The target was cold shock-like protein CspD from Klebsiella, a member of a family of small proteins that bind single-stranded nucleic acids. The binding site lay across a face of its β-strands and the adjoining loops.

Target sequence: MEMGTVKWFNNAKGFGFICPEGGGEDIFAHYSTIQMDGYRTLKAGQAVRFDVHQGPKGNHASVIVPVEAETAA

The starting design, a helical minibinder of 89 residues: SNKEELEQLPEDLEFLMNIAKKQPGNRAIALDPMATIMVGTLEEEGITSPEAKKLKKEAKEARDNVDIKKMKELKGKFLEIMKRFLASQ

Predicted structure:
């Protein structure tokens, strides 16, 4: 899994982009790949771990895990 | 439910257009959500003017053809339609 920061996410339509920490082009994110309980959404600035899948239209996250959300919480 | 979403659309579409222009590997994948936003918003708000119907058709075509220049033009027309719609609410 790679680390990244959510660059932008449209809650109503359920998609956005992740900026990879290691550099490179942004990665498309669809809400269906977000691993969290409840309503699946992300926020700009949120740290995530993710895997990349190469698709016919470009690269997208195949799995997205919010970085701790909890943790210490 | 949709007022803050509608007010955010100019920024969302501009962000996606910038991805399509600046990131070659994301050109096609950025245009898909642009079309989804424009077509879906017109449908969800019940905007059925001839101008809106034409825009929906052209946005789907620009998405399918990966036509960035056309999609930029359609974004401008969409935002004008939405400004008039919001002013009439």
């Amino acid at each position: 899994m790679e680390m990244g920061t959510v660059k932008w996410f449209n809650n109503a339509k359920g998609f956005g982009f992740i900026c990879p920490e290691g550099g490179g082009e942004d990665i498309f994110a669809h809400y269906s790949t977000i691993q969290m309980d409840g309503y699946r959404t992300l926020k700009a600035g949120q740290a995530v771990r993710f895997d990349v899948h190469q698709g016919p239209k470009g690269n997208h996250a195949s799995v997205i895990v919010p970085v701790e959300a909890e943790t210490a919480a | 439910s949709n007022k803050e979403e509608l007010e955010q659309l100019p920024e969302d579409l501009e962000f996606l257009m910038n991805i399509a222009k600046k990131q070659p590997g994301n050109r096609a994948i950025a245009l898909d959500p642009m079309a989804t936003i424009m077509v879906g918003t017109l449908e969800e708000e019940g905007i059925t003017s001839p101008e809106a119907k034409k825009l929906k058709k052209e946005a789907k075509e620009a998405r399918d053809n990966v036509d960035i220049k056309k999609m930029k033009e359609l974004k401008g027309k969409f935002l004008e339609i939405m400004k008039r719609f919001l002013a009439s609410q």

The target's strands presented an aromatic patch of W8, F15, F17 and F28, bordered by K7, N10 and N59. Its loops added A12 and K13, the acidic pair E25 and D26, and K57 and G58. All structures and outcomes described here were computed, so each verdict reflects a prediction and none was measured at the bench.

## Step 1: Q23→N

With Q23→N on the binder, predicted affinity decreased sharply relative to the starting design. Q23, in the loop after helix 1, had rested against target E25 and D26 and hydrogen-bonded to both the backbone and side chain of D26. The variant could not be placed reliably on the target. Asparagine keeps the amide but is one methylene shorter, which suggested that reach mattered here. The mutation was dropped.

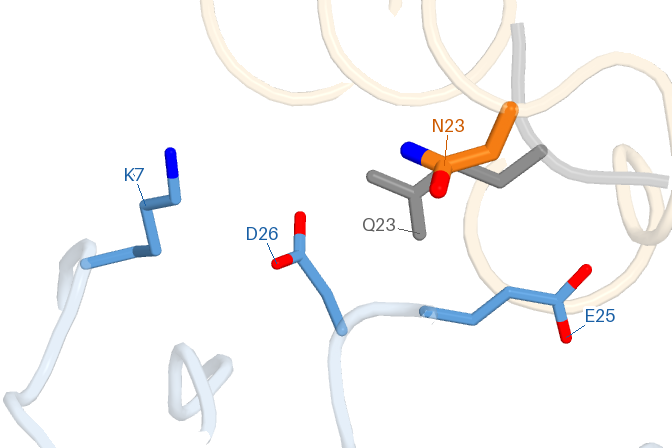
Q23→N beside target K7, E25 and D26, with the old side chain in gray, the new one in orange and the target residues in blue. Each close-up shows one of several predicted models, with close polar atoms joined by dashes; the discussion ignores those that don't recur across predictions.

## Step 2: L16→E/I19→F/D32→E

For L16→E/I19→F/D32→E, the predicted outcome was a large loss of affinity. On helix 1, L16 had contacted target W8 and F17, and I19 had also met F17. On helix 2, D32 had formed a salt bridge with target K57. No dependable complex emerged for the variant, and it was discarded. A charge against aromatic rings or crowding by phenylalanine could have been responsible, but the effects could not be separated.

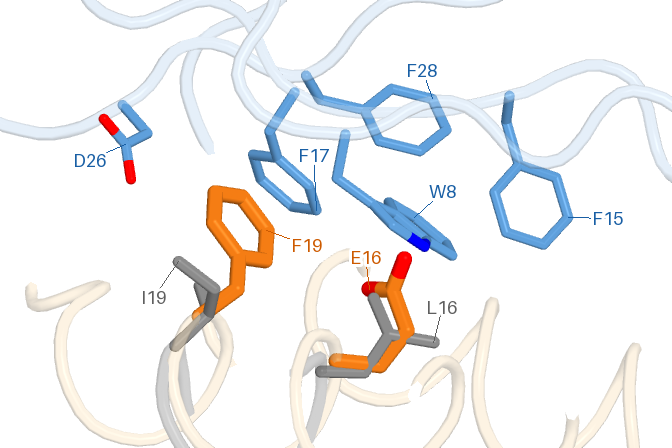
I19→F and L16→E, laid onto the earlier design's pose, with target W8, F15, F17, D26 and F28.

## Step 3: T36→L

Against the target, the T36→L form was predicted to perform on a par with the starting design. T36, on helix 2, had only grazed target F15, and leucine found no lasting contact. Elsewhere, binder L16 gained contact with target F15 while binder I29 lost target F17. The extra hydrophobic surface apparently brought no net benefit, and the starting design stayed.

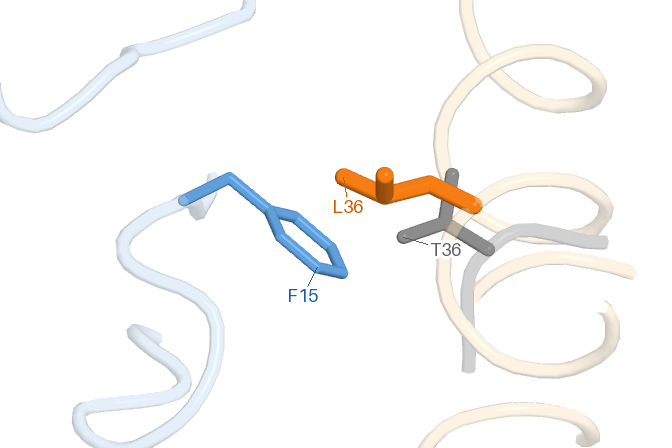
T36→L with target F15.

## Step 4: A59→V

The A59→V variant, built from the starting design, was modelled as the stronger binder. Position 59, on helix 3, made no persistent contact with the target before or after, so the contacts did not explain the gain. Valine may have improved packing within the binder itself. This variant became the best design so far.

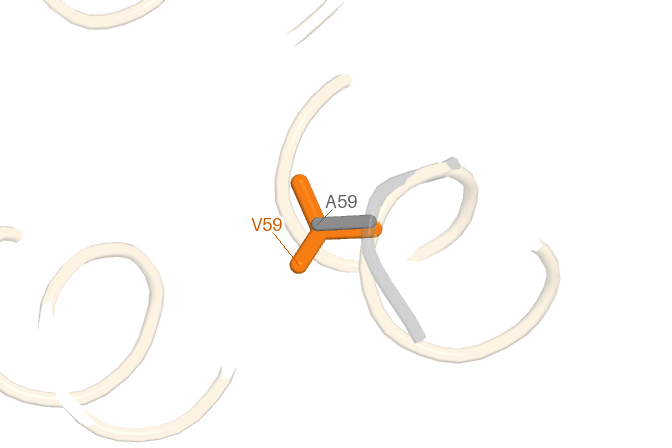
A59→V, with no target residue close enough to be drawn.

## Step 5: K21→E/T36→L/G40→D

K21→E/T36→L/G40→D was evaluated for its effect on binding, and the computed call was favorable. Position 21, on helix 1, stayed out of the interface. On helix 2, L36 gave up threonine's glancing contacts with target K13 and F15, while D40, like the glycine before it, only brushed K13.

An acid near that lysine may have helped, as may replacing a flexible glycine within a helix, but no single mutation could be credited. All three were carried forward alongside A59→V.

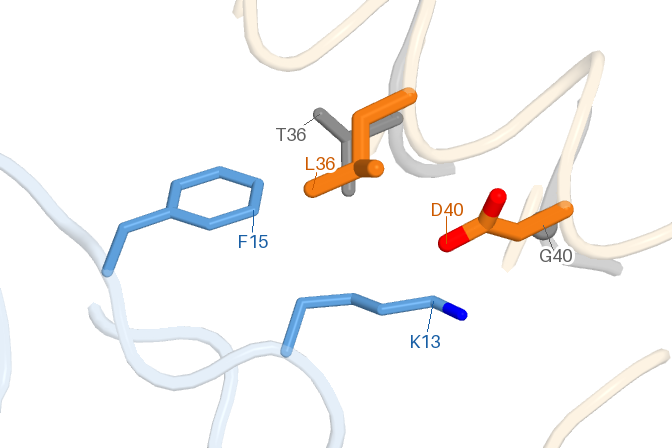
T36→L and G40→D with target K13 and F15.

## Step 6: I37→E

With I37→E on the binder, predicted affinity fell far below that of the best design so far. I37, on helix 2, had leaned on target F15. Glutamate still reached that ring, and it added contact with target K13 and a hydrogen bond to target N10. Those additions probably did not repay the cost of stripping water from a carboxylate beside an aromatic surface. Isoleucine was retained.

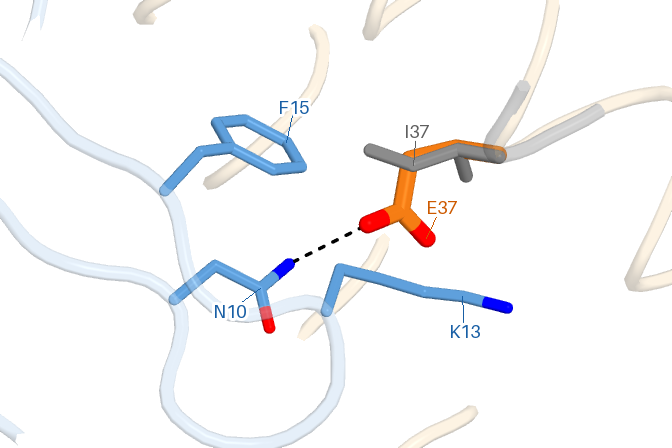
I37→E with target N10, K13 and F15.

## Step 7: L16→A/D32→Y/D40→I

The prediction for L16→A/D32→Y/D40→I was a large loss of affinity. Binder L16 had covered target W8, F15 and F17, while D32 paired with target K57 and D40 lay near target K13. The variant had no trustworthy bound arrangement and was set aside. Alanine would cover less of the aromatic patch, and the other mutations removed acids near lysines, so any of them might have contributed.

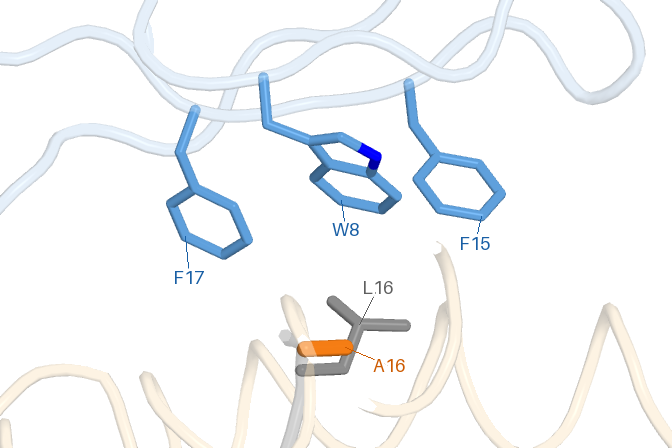
L16→A with target W8, F15 and F17.

## Step 8: Q23→F/D32→F/I37→Q

Against the target, the Q23→F/D32→F/I37→Q form was predicted to perform far worse than the best design so far. Its position on the target was too uncertain to reveal new contacts. Phenylalanine could reproduce neither Q23's side-chain hydrogen bonding to target D26 nor D32's salt bridge to target K57, and glutamine offered target F15 a polar partner in place of isoleucine. The blame could not be apportioned, and none was kept.

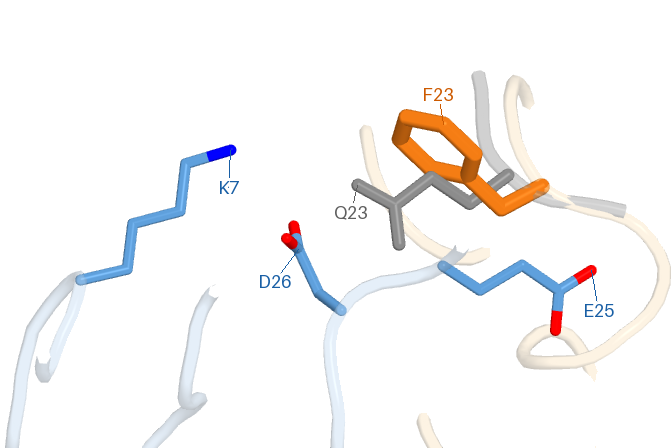
Q23→F with target K7, E25 and D26.

## Step 9: A28→G

Built from the best design so far, the A28→G variant was modelled as a much weaker binder. A28, on helix 2, had sat against target K57, which glycine hardly reached. Even a methyl group can make useful contact with the hydrocarbon stem of a lysine, and glycine may also have loosened the helix. Alanine stayed.

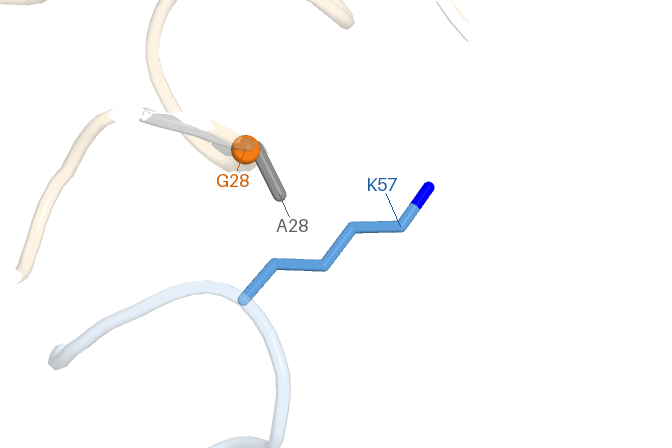
A28→G with target K57.

## Step 10: D40→G/G76→D/F85→Y

When D40→G/G76→D/F85→Y was evaluated for binding, the computed call was unfavorable. Restoring glycine at position 40 removed a marginal contact with target K13. Positions 76 and 85, on helix 4, had no regular contact with the target in either form. The result was consistent with a useful role for D40, but effects on the binder's fold were also possible. The variant was dropped.

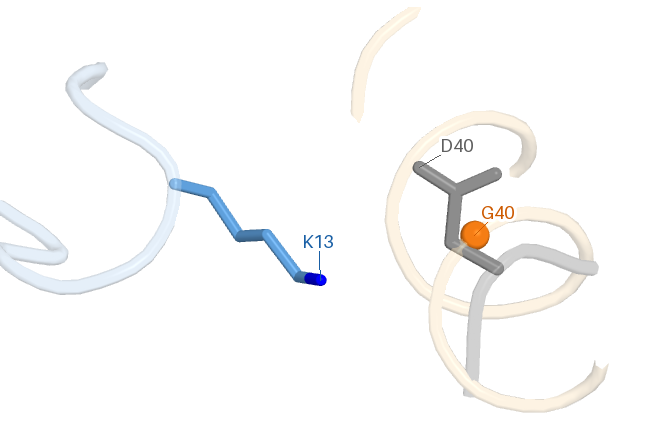
D40→G with target K13.

## Step 11: I19→M

Set against the best design so far, I19→M showed far inferior predicted binding. Methionine kept isoleucine's contact with target F17 and extended to target D26. Helix 2 also changed partners: binder I29 exchanged target F17 for H60, binder P33 reached target F28, and binder T41 hydrogen-bonded to target K13.

These contacts did not readily explain the loss. Compact, branched isoleucine may have seated the binder better than flexible methionine, and it was retained.

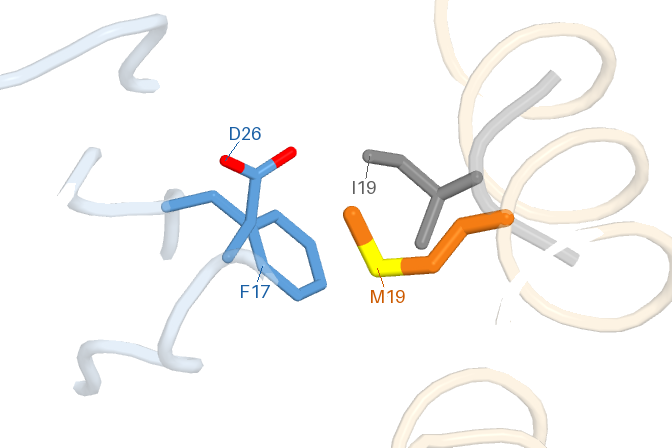
I19→M with target F17 and D26.

## Step 12: D12→E

With D12→E on the binder, predicted affinity decreased steeply. D12, on helix 1, had hydrogen-bonded to target W8 and N10. Glutamate still lay against W8 and bonded to N10, but the hydrogen bond to W8 disappeared. Since the charge was unchanged, the longer side chain probably put the carboxylate in a poorer position. Aspartate was kept.

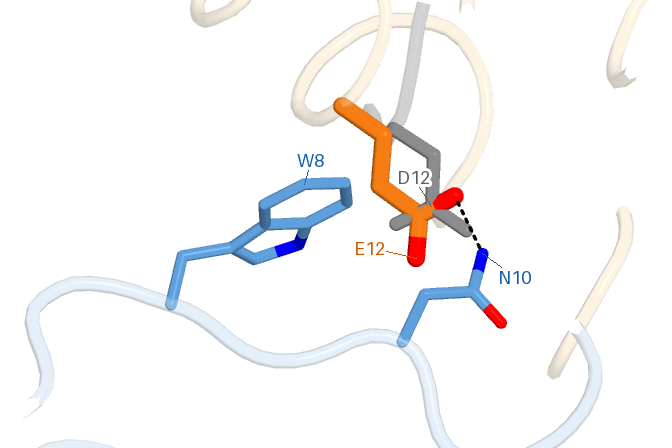
D12→E with target W8 and N10.

## Step 13: N26→D

For N26→D, the predicted outcome was a large loss of affinity. Binder N26, near the start of helix 2, had hydrogen-bonded to the backbone of target D26, whereas the variant settled into no convincing complex. Aspartate lacks asparagine's hydrogen-bond donor, and its charge was likely unwelcome near target E25 and D26. The mutation was rejected.

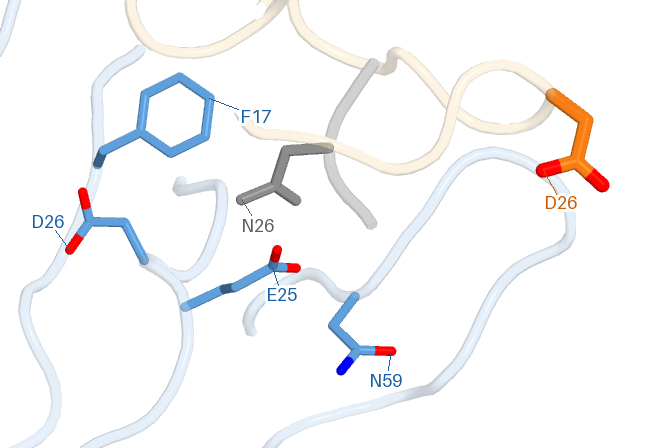
N26→D, laid onto the earlier design's pose, with target F17, E25, D26 and N59.

## Step 14: P33→L

Against the target, the P33→L form was predicted to perform far better than the best design so far. P33, on helix 2, had contacted only target F15, whereas leucine spanned F15, F17 and F28. Binder N26 gained contact with target F17, binder L16 and I29 lost it, and I29 also ceased to rest on target K57.

Leucine seemed to fill the space over the aromatic patch well enough to outweigh those losses, and removing proline may have steadied the helix. The mutation was carried forward.

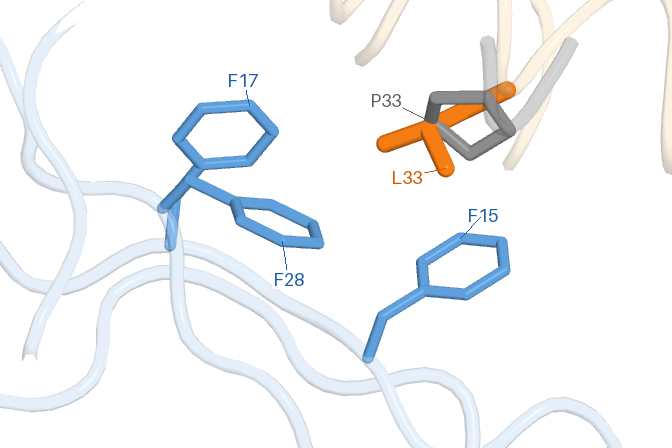
P33→L with target F15, F17 and F28.

## Step 15: Q23→R

The Q23→R variant, built from the updated design, was modelled as a much weaker binder. Arginine still touched target E25, but it lost the hydrogen bonds to target D26 and brought a positive charge close to target K7. Binder I29 picked up contacts with target K57 and G58, evidently without compensating. Together with the earlier variants, this suggested a need for glutamine's particular length and neutral amide, and Q23 stayed.

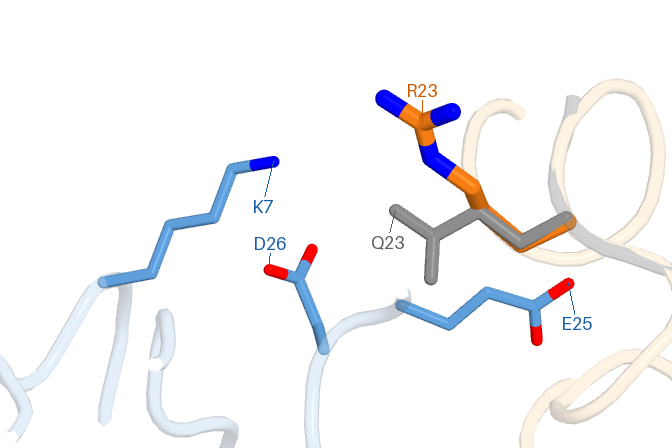
Q23→R with target K7, E25 and D26.

## Step 16: D32→Q

D32→Q was evaluated for its effect on binding, and the computed call was neutral. Glutamine lost the salt bridge to target K57 and only skimmed that residue. Ion pairs at an interface's edge often add little because water competes for both charges. This hinted that the losses in steps 2, 7 and 8 owed more to the accompanying mutations, although those steps tested different replacements in earlier designs. D32 remained.

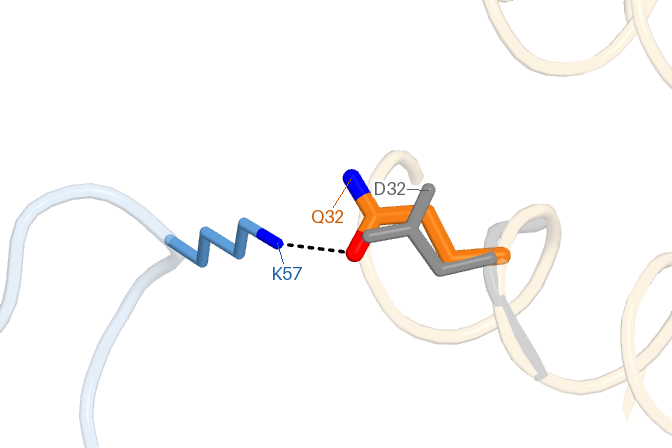
D32→Q with target K57.

## Step 17: E5→L

Set against the best design so far, E5→L was essentially indistinguishable in predicted binding. E5, early in helix 1, had lain against target A12, and leucine made only faint contact there. This peripheral position appeared to contribute little, and the mutation was not adopted.

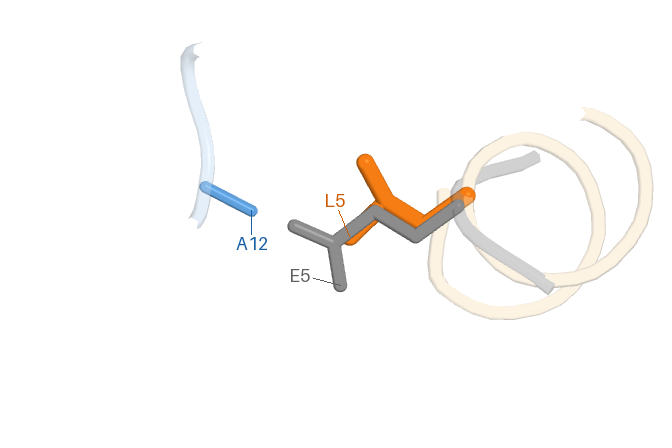
E5→L with target A12.

## The final design and what the predictions favored

The best design overall came from step 14 and carried K21→E/P33→L/T36→L/G40→D/A59→V. Its predicted binding was far better than that of the starting design, and in its confidently modelled interface binder D40 joined E44 in forming salt bridges with target K13.

Final sequence: SNKEELEQLPEDLEFLMNIAEKQPGNRAIALDLMALIMVDTLEEEGITSPEAKKLKKEVKEARDNVDIKKMKELKGKFLEIMKRFLASQ

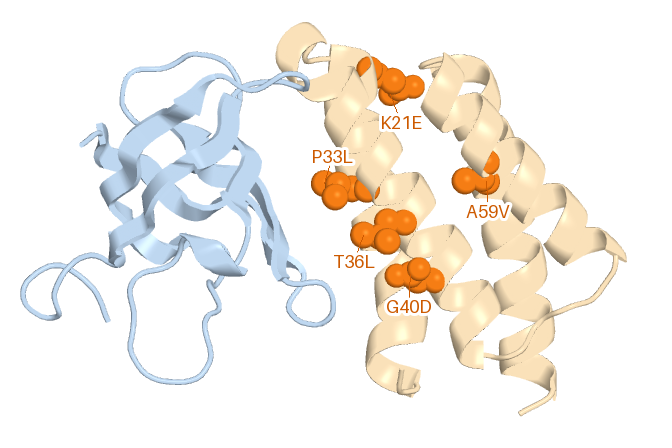
The whole final complex, with the target in pale blue, the binder in pale orange and the side chains that differ from the start as orange spheres.

The predictions favored well-fitted hydrophobic side chains over the target's aromatic patch. Leucine at binder position 33 gave the largest gain, with I19 on target F17 and I37 on target F15. Binder F15, L16 and I29 completed this surface, though none was tested alone.

Around the patch, the predictions favored precisely sized groups: aspartate at binder position 12 for target W8 and N10, glutamine at 23 and asparagine at 26 for the acidic loop, and alanine at 28 against target K57. Positions 5, 32 and 36 each tolerated a substitution. Valine at 59 helped from outside the interface, while an acid at 40 remained a plausible but unisolated benefit.

The changes to avoid, by these predictions, were a charge at binder position 23, 26 or 37, glycine at 28, methionine at 19, and even a one-methylene change in reach at 12 or 23.